Substitutions in a minibinder against 2-hydroxychromene-2-carboxylate isomerase

The target was 2-hydroxychromene-2-carboxylate isomerase from Alphaproteobacteria.

Target sequence: MSEPIKFYFDFSSPYGYFAALKIDELAASFGRQVEWHPMMLGAAMKVTGAKPLAEIELKGDYCKNDWDRLARYMEVPWTLPAVFPIGTLAASRAFYWLDDQDDALAKRFALAAFNVYFGQGRDITPAETVAEFAEPLGVDRDALLAAVQDQAIKQRLKDETGKAIDAGVFGSPFYIIDGEPFWGADRLWMIRRWLKSGGW

Starting binder sequence: MKLLSISPLFSDKGSVYADVYTDDNGNNIITYYLYYRDKDGNLQQKTLTLPYDEEYEDEYKEKRREALEWIDEQ

Here is the predicted structure of the unmutated complex.
């Protein structure tokens, strides 16, 4: 009946990881589909003047503690990687290349990327690392490596990032539900009630 | 069409995903995807598809865990 929920994130976002583990199940309980939109959050931060949360005095320490306790509460793997934050161009480009073919596979790829980075603590910046963790999913290694260098795929990520910023996306995770914006992993409870009630 | 994903499980030897779909007849199904390397180092993929009824969610989560245990024994 309704348009898909739009879920925006950067692969280098810890709160994005926690939200990615929950958003599809939440949406499905109300018969809703979710479009996943990795984006270059650094571009949005240039518009707003924002810094990564981990780099902000006082807030950074709070966030590290909050990620630890959220992972314990959710009972999911969690490690703050030694190399953090990172540029996630390769993973984000690979996502859109896969999503054009098979959106379920693209989501499995995205969850694998999050697990390698935030579950195992491995740096996912190199395209070769992305090809390595994608290969078990049936993704051809050389095809992925070619795709992340393909100009159309590079432009696709730029365009999707630009559209996200034009829609008002300033952080990760971010959700747009029937035109209504929500920001943060701590908004999933509100989104559930919004979907149940039709909004307020 | 795909309705939802149950949170995946990971180990050093592989991964288990579970996706719920509506088939062409409107029946809900759950498909488990097992991705692992066998003892010879070869990439393996196995699937198992069952009828899905949300009333039995705990049983589907348990089967996901059993699948990962099976992977760890390969």
């Amino acid at each position: 009946m309704s348009e898909p929920i739009k879920f925006y994130f950067d692969f280098s976002s810890p709160y994005g990881y926690f939200a990615a583990l929950k958003i599809d199940e939440l949406a499905a309980s109300f018969g809703r589909q979710v479009e996943w939109h990795p984006m270059m959050l650094g571009a949005a931060m240039k518009v707003t003047g924002a810094k990564p949360l981990a780099e902000i005095e006082l807030k950074g320490d709070y966030c590290k503690n909050d990620w630890d306790r959220l992972a314990r509460y959710m009972e999911v793997p969690w490690t703050l990687p030694a190399v953090f934050p990172i540029g996630t161009l390769a993973a984000s480009r690979a996502f859109y290349w896969l999503d054009d073919q098979d959106d379920a596979l693209a989501k499995r790829f995205a969850l694998a990327a999050f697990n390698v980075y935030f579950g195992q603590g491995r740096d996912i910046t190199p395209a070769e690392t992305v090809a390595e963790f994608a290969e078990p999913l049936g993704v051809d290694r050389d095809a992925l490596l070619a795709a992340v260098q393909d100009q159309a795929i590079k432009q696709r990520l730029k365009d999707e990032t630009g559209k996200a910023i034009d829609a008002g996306v300033f952080g990760s995770p971010f959700y747009i539900i029937d035109g209504e914006p929500f920001w943060g992993a701590d908004r999933l409870w509100m989104i559930r009630r919004w979907l149940k009630s039709g909004g307020w | 069409m795909k309705l939802l994903s149950i949170s995946p499980l990971f180990s050093d030897k592989g991964s288990v995903y579970a996706d719920v779909y509506t088939d062409d007849n409107g029946n809900n199904i759950i498909t488990y995807y097992l991705y692992y390397r066998d003892k010879d180092g070869n990439l393996q993929q196995k699937t198992l598809t069952l009828p899905y009824d949300e009333e039995y969610e705990d049983e589907y989560k348990e089967k996901r865990r059993e699948a990962l245990e099976w992977i760890d024994e390969q």

All structures and binding outcomes described here were predicted by computation, not measured.

1. The first round gave the binder arginine in place of Lys2 and isoleucine in place of Leu43. Lys2, on strand 1, had made a backbone hydrogen bond to target Gln33 and sat near the like-charged target Lys107; Leu43, on strand 4, had rested against target Glu135 and Pro136. The modelled interaction got stronger, and this variant became the parent sequence. Arg2 only grazed Gln33, Ile43 kept the old contacts, and binder Gln45 gained a hydrogen bond to the Pro136 backbone. That bond or reduced charge repulsion may have helped.

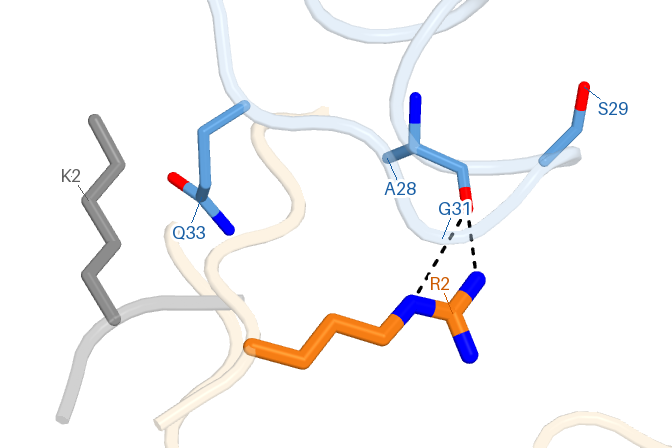
Arginine (orange) in place of Lys2 (gray, from the superimposed earlier binder), with target Ala28, Ser29, Gly31 and Gln33 in blue. Dashes in these pictures mark polar contacts in a single prediction; the text follows the consensus of the predictions, so the two can differ.

2. Next came leucine in place of Pro8, which had touched target Leu21 and Leu111, and tyrosine in place of Lys61, a helix residue salt-bridged to target Glu25. The pair was predicted to destabilize the complex greatly and was dropped. No reliable binding arrangement emerged; crowding at position 8 or the lost charge pair could have been responsible.

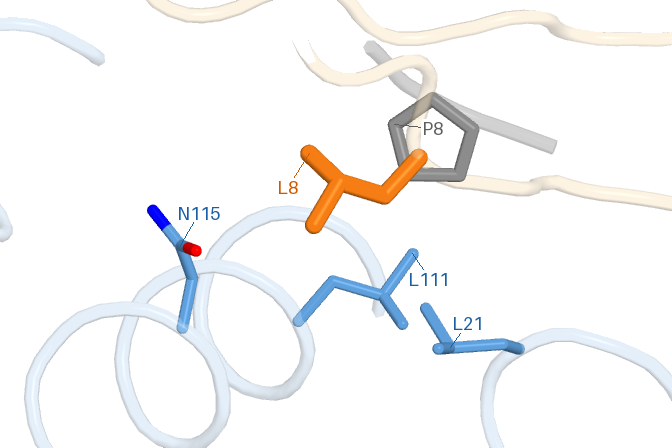
Leucine in place of Pro8, beside target Leu21, Leu111 and Asn115.

3. Strand 1 received glutamate in place of Arg2, which had brushed target Gln33, and proline in place of Leu4, which had leaned on target Ala28. This variant came out behind in the prediction, so the parent sequence stood. Its placement was uncertain. Proline lacks a backbone amide hydrogen and may have disturbed the strand, although the charge reversal could also have mattered.

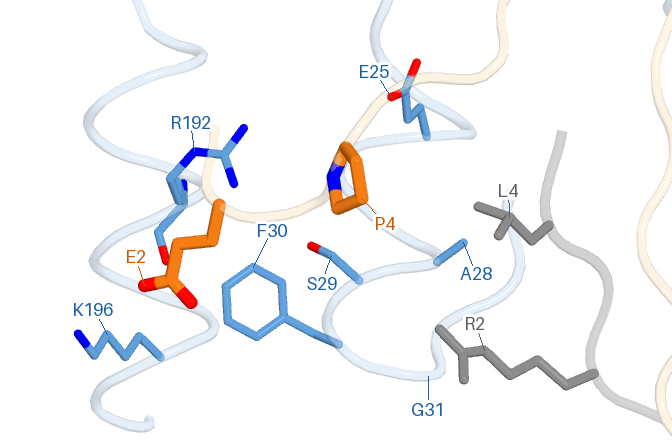
Glutamate in place of Arg2 and proline in place of Leu4, overlaid on the parent's pose near target Glu25, Ala28 and Ser29.

4. This round put serine in place of Leu3 and aspartate in place of Tyr17. Leu3 had lightly touched target Ala28 and Gln33, while Tyr17, on strand 2, had lain against target Arg108 and Leu111 and hydrogen-bonded to the Arg108 backbone. The change was computed to be highly unfavorable and was discarded. The binder could not be positioned with confidence, perhaps because short, polar side chains could not replace the nonpolar surface removed.

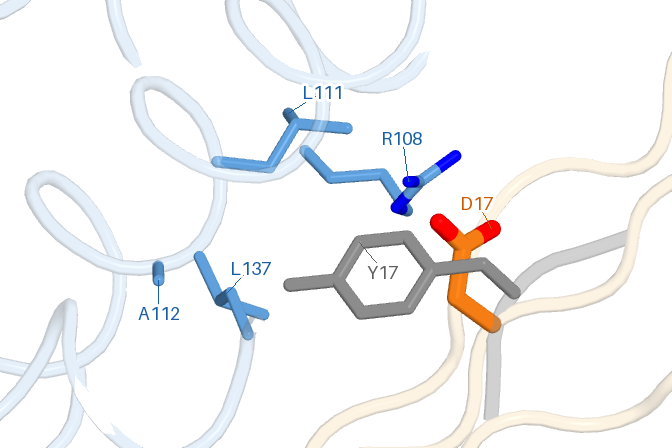
Aspartate in place of binder Tyr17, with target Arg108, Leu111, Ala112 and Leu137.

5. The binder took isoleucine in place of Leu4, which had contacted target Ala28, and leucine in place of Tyr35, on strand 3, which had hydrogen-bonded to target Arg108 and covered target Pro136 and Leu137. Together they were predicted to stabilize the complex greatly, giving a new parent sequence. Ile4 only skimmed target Asp24, Ala28 and Arg32, and Leu35 kept the Leu137 contact. Binder Ser7 lost its hydrogen bond to the backbone of target Leu21, but binder Arg2 settled against target Gln33, and binder Leu3 against target Ala104 and Lys107. Isoleucine suits strands and may have seated this segment better, though neither substitution was tested alone.

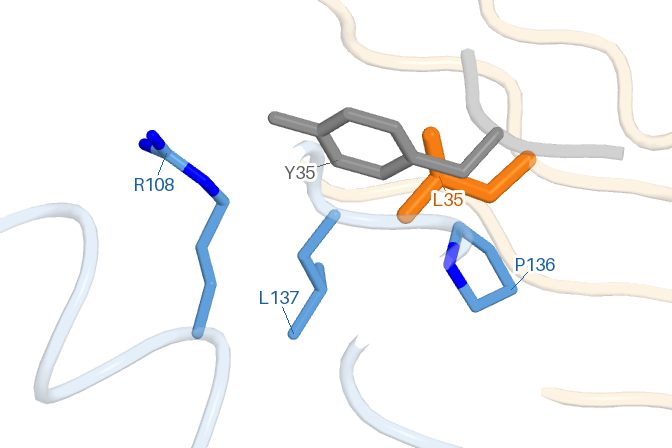
Leucine in place of Tyr35, beside target Arg108, Pro136 and Leu137.

6. Methionine in place of Ile6 was paired with tryptophan in place of Tyr33. Ile6 had nestled among target Asp24, Lys107, Arg108 and Leu111, and Tyr33, on strand 3, had also met Arg108. The modelled interaction got much weaker, and neither was kept. There was no dependable structure to inspect, but a longer chain or a larger ring may have fitted poorly around Arg108.

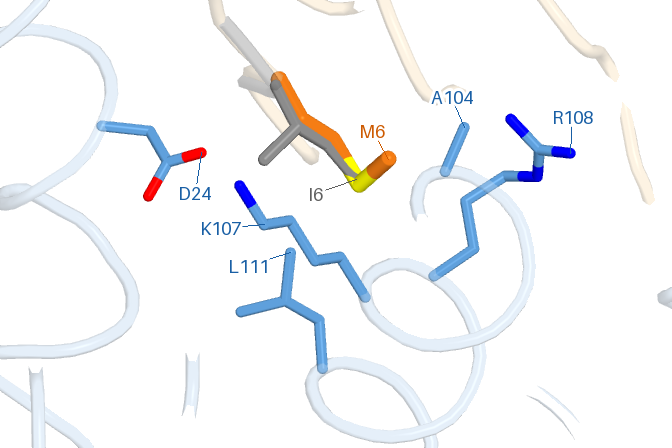
Methionine in place of Ile6, among target Asp24, Lys107, Arg108 and Leu111.

7. The substitutions were glycine in place of Ser5 and arginine in place of Tyr17. Ser5 had grazed target Asp24, Glu25 and Ala28. Tyr17 had contacted target Arg108, Leu111 and Leu137 and hydrogen-bonded to the target backbone at Arg108 and Ala112. The variant came out far behind in the prediction and was set aside. Its binding mode was unresolved. Arginine might have been repelled by Arg108, and glycine might have loosened strand 1.

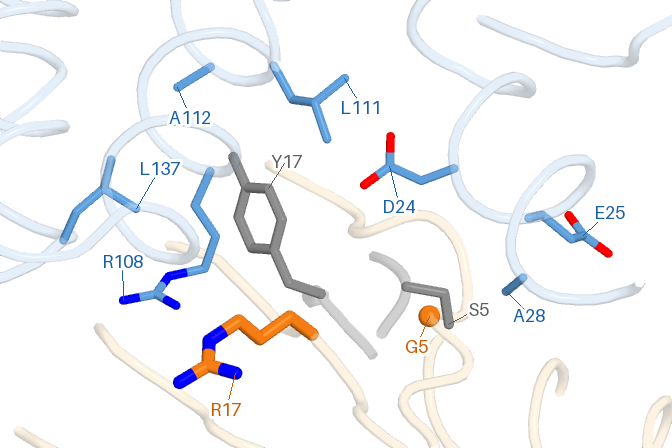
Arginine in place of binder Tyr17 and glycine in place of Ser5, with target Asp24, Glu25, Arg108 and Leu111.

8. Glutamine in place of Tyr17, with the same partners at stake, accompanied tyrosine in place of Arg65, a helix residue just reaching target Glu75. Computed to be strongly unfavorable, the pair was not retained. No trustworthy pose resulted. Since Arg65 had made so little contact, the missing ring at position 17 seemed the likelier cause: glutamine can form hydrogen bonds but offers little nonpolar surface.

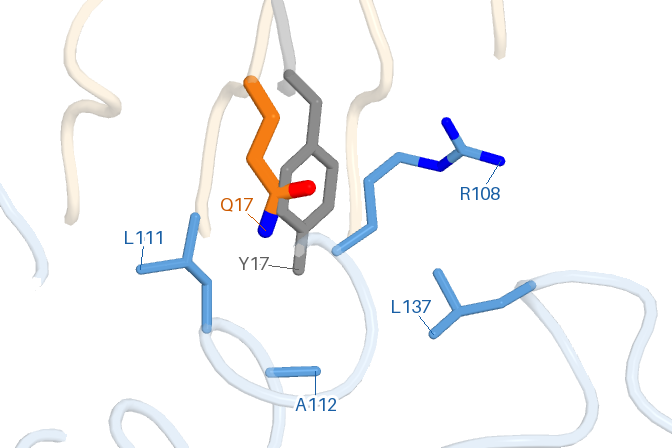
Glutamine in place of binder Tyr17, near target Arg108, Leu111, Ala112 and Leu137.

9. This round tested lysine in place of Ile4, which had skimmed target Asp24, Ala28 and Arg32, and glutamate in place of Asp19, on strand 2, which had formed a salt bridge with target Arg108. The modelled interaction got far weaker, leaving the parent sequence unchanged. Glu19 preserved the bridge and Lys4 lay against Ala28, but binder Arg2 and Leu3 lost the packing gained in round 5. This suggested, without proving, that position 4 helped to seat its neighbors.

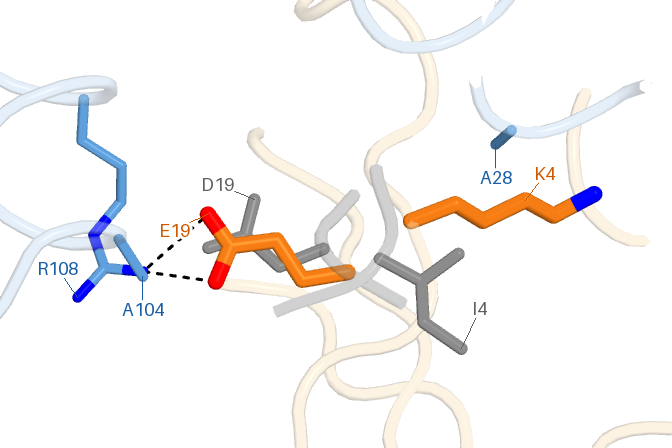
Glutamate in place of Asp19 and lysine in place of Ile4, with target Ala28, Ala104 and Arg108.

10. Asparagine in place of Phe10 came with phenylalanine in place of Tyr33. Phe10, on strand 1, had pressed against target Pro77, Leu111 and Asn115, and Tyr33 against target Arg108. The combination was predicted to destabilize the complex severely and was dropped. New contacts could not be reliably assigned. Position 33 lost only a hydroxyl, so trading the ring at position 10 for a small amide probably mattered more.

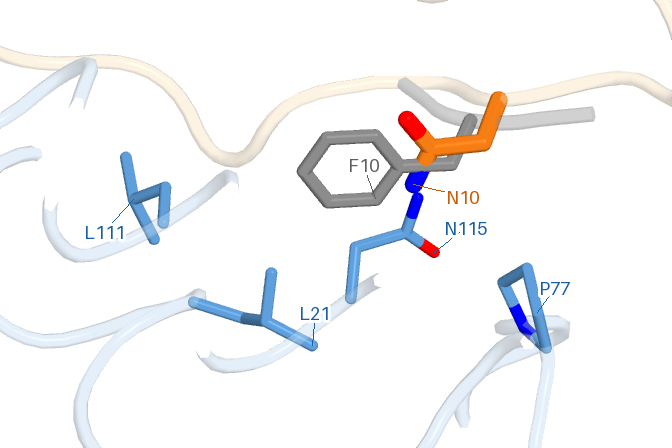
Asparagine in place of Phe10, overlaid on the parent's pose beside target Leu21, Pro77, Leu111 and Asn115.

11. The binder received alanine in place of Pro8, which had rested on target Leu111, and serine in place of Asp19, the salt-bridge partner of target Arg108. This variant came out ahead in the prediction and became the parent sequence. Ala8 only brushed target Leu21 and Leu111, as Ser19 did Arg108. Binder Tyr17 and Tyr21 lost hydrogen bonds to Arg108, and binder Ile43 its packing against target Glu135. However, binder Leu3 reached target Asp103, and binder Ile6 gained contact with target Trp36 and a backbone hydrogen bond to target Asp24. Removing proline may have let strand 1 settle closer, although the serine could also have contributed.

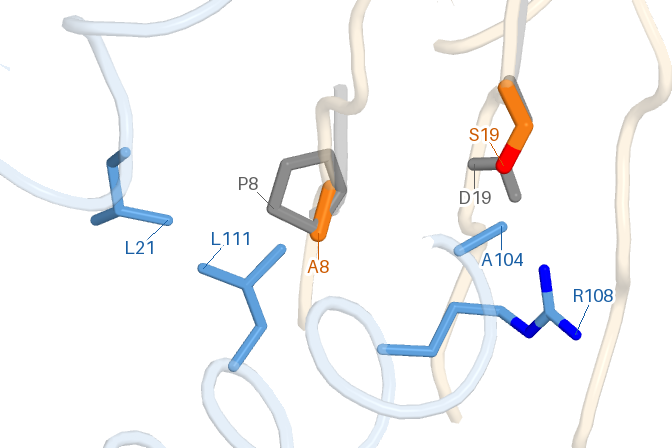
Alanine in place of Pro8 and serine in place of Asp19, with target Leu21, Ala104, Arg108 and Leu111.

12. Leucine in place of Phe10 was combined with methionine in place of Arg64. The ring had touched target Pro77, Leu111 and Asn115, while Arg64, on the helix, had been salt-bridged to target Glu25. The result was computed to be very unfavorable and was discarded. The binder had no well-defined position. Losing the flat ring, the charge pair or both could have explained this.

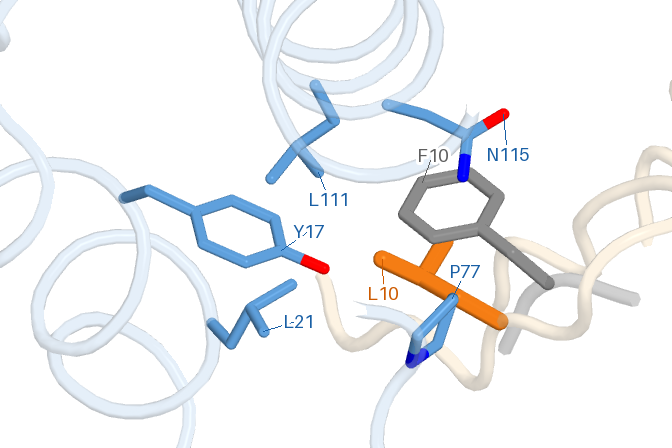
Leucine in place of Phe10, near target Leu21, Pro77, Leu111 and Asn115.

13. Strand 1 took glutamate in place of Ala8, which had lightly met target Leu21 and Leu111, and threonine in place of Phe10, the partner of target Pro77, Leu111 and Asn115. In the prediction, the variant came out far behind and was not kept. Its pose was doubtful. A charge beside two leucines may have been costly, and threonine was probably too small to replace the ring.

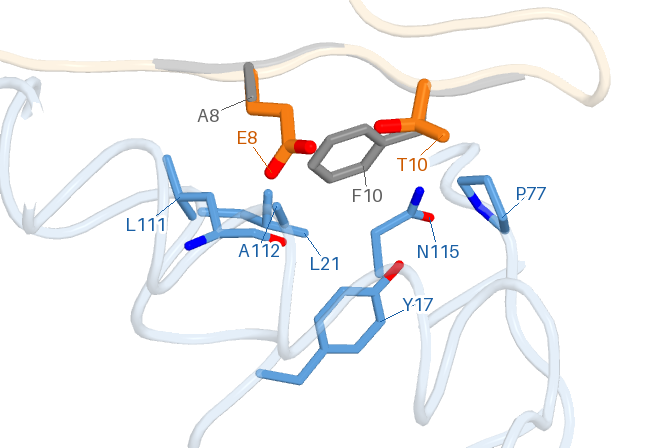
Threonine in place of Phe10 and glutamate in place of Ala8, overlaid on the parent's pose near target Leu21, Pro77, Leu111 and Asn115.

14. Isoleucine in place of Ala8, beside the same target leucines, was tried with aspartate in place of Tyr17, which had lain across target Arg108, Leu111 and Leu137. The modelled interaction got much weaker, and the parent sequence stood. No convincing arrangement was found. As in round 4, aspartate may have suited this largely nonpolar patch poorly, so the isoleucine could not be judged separately.

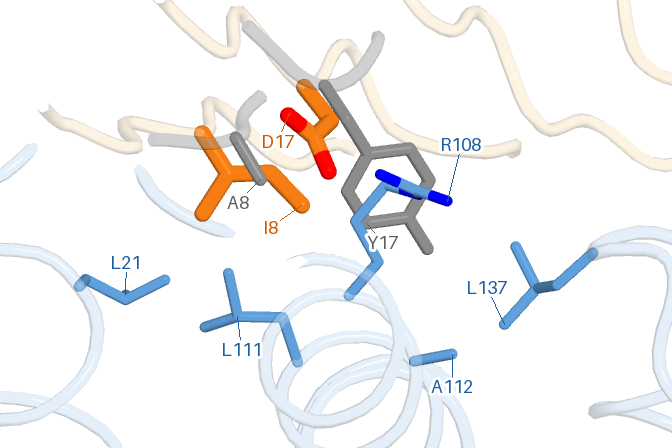
Aspartate in place of binder Tyr17 and isoleucine in place of Ala8, with target Leu21, Arg108, Leu111 and Leu137.

15. This round put serine in place of Ala8, which had grazed target Leu21 and Leu111, and leucine in place of Phe10, which had covered target Pro77, Leu111 and Asn115. The pair was predicted to destabilize the complex greatly and was rejected. Placement was again uncertain. Leucine had now fared badly alongside different substitutions, suggesting that position 10 needed an aromatic shape as well as hydrophobicity.

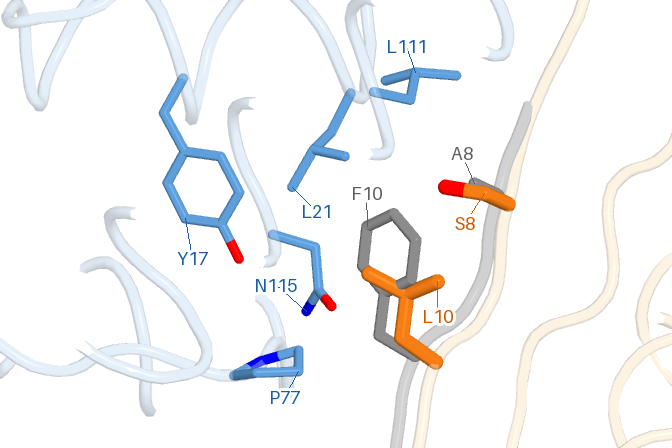
Leucine in place of Phe10 and serine in place of Ala8, with target Leu21, Pro77, Leu111 and Asn115.

The best design came from round 11 and carried the substituted residues Arg2, Ile4, Ala8, Ser19, Leu35 and Ile43. It came out far ahead of the starting binder in the prediction, with a confidently modelled interface.

Final binder sequence: MRLISISALFSDKGSVYASVYTDDNGNNIITYYLLYRDKDGNIQQKTLTLPYDEEYEDEYKEKRREALEWIDEQ

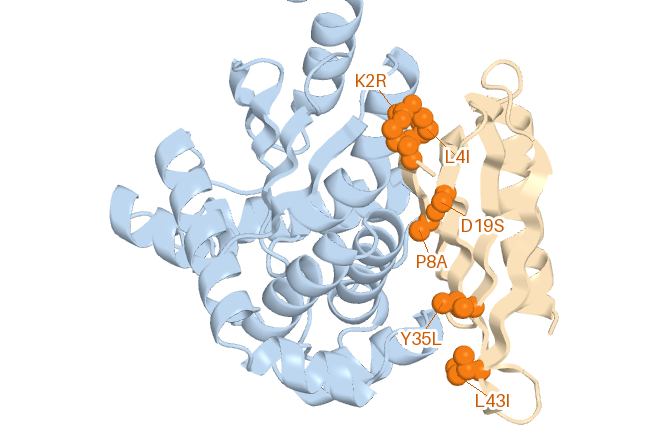
The whole final complex, with the target pale blue, the binder pale orange and the side chains that differ from the start as orange spheres.

Against this target, the predictions favored a closely seated first strand. Binder Leu3 and Ile6 made backbone hydrogen bonds to target Gln33 and Asp24, respectively, and their aliphatic side chains together met target Asp24, Trp36 and the helix from Asp103 to Leu111. Isoleucine at binder position 4 and alanine at 8 accompanied gains, though neither was isolated.

The predictions also favored aromatic rings at binder positions 10 and 17: phenylalanine against target Pro77, Leu111 and Asn115, and tyrosine against target Arg108, Leu111 and Leu137. Binder Tyr33 flanked Arg108, aliphatic binder Leu35 and Ile43 covered the patch at target Pro136 and Leu137, and positively charged binder Arg64 paired with target Glu25. The salt bridge to Arg108 appeared dispensable.

The modelled results argued against replacing either ring at 10 or 17. More tentatively, since substitutions always came in pairs, they argued against adding proline or glycine to strand 1, replacing Ile6, putting lysine at position 4 or a bulky or charged residue at 8, and removing a positive partner of target Glu25.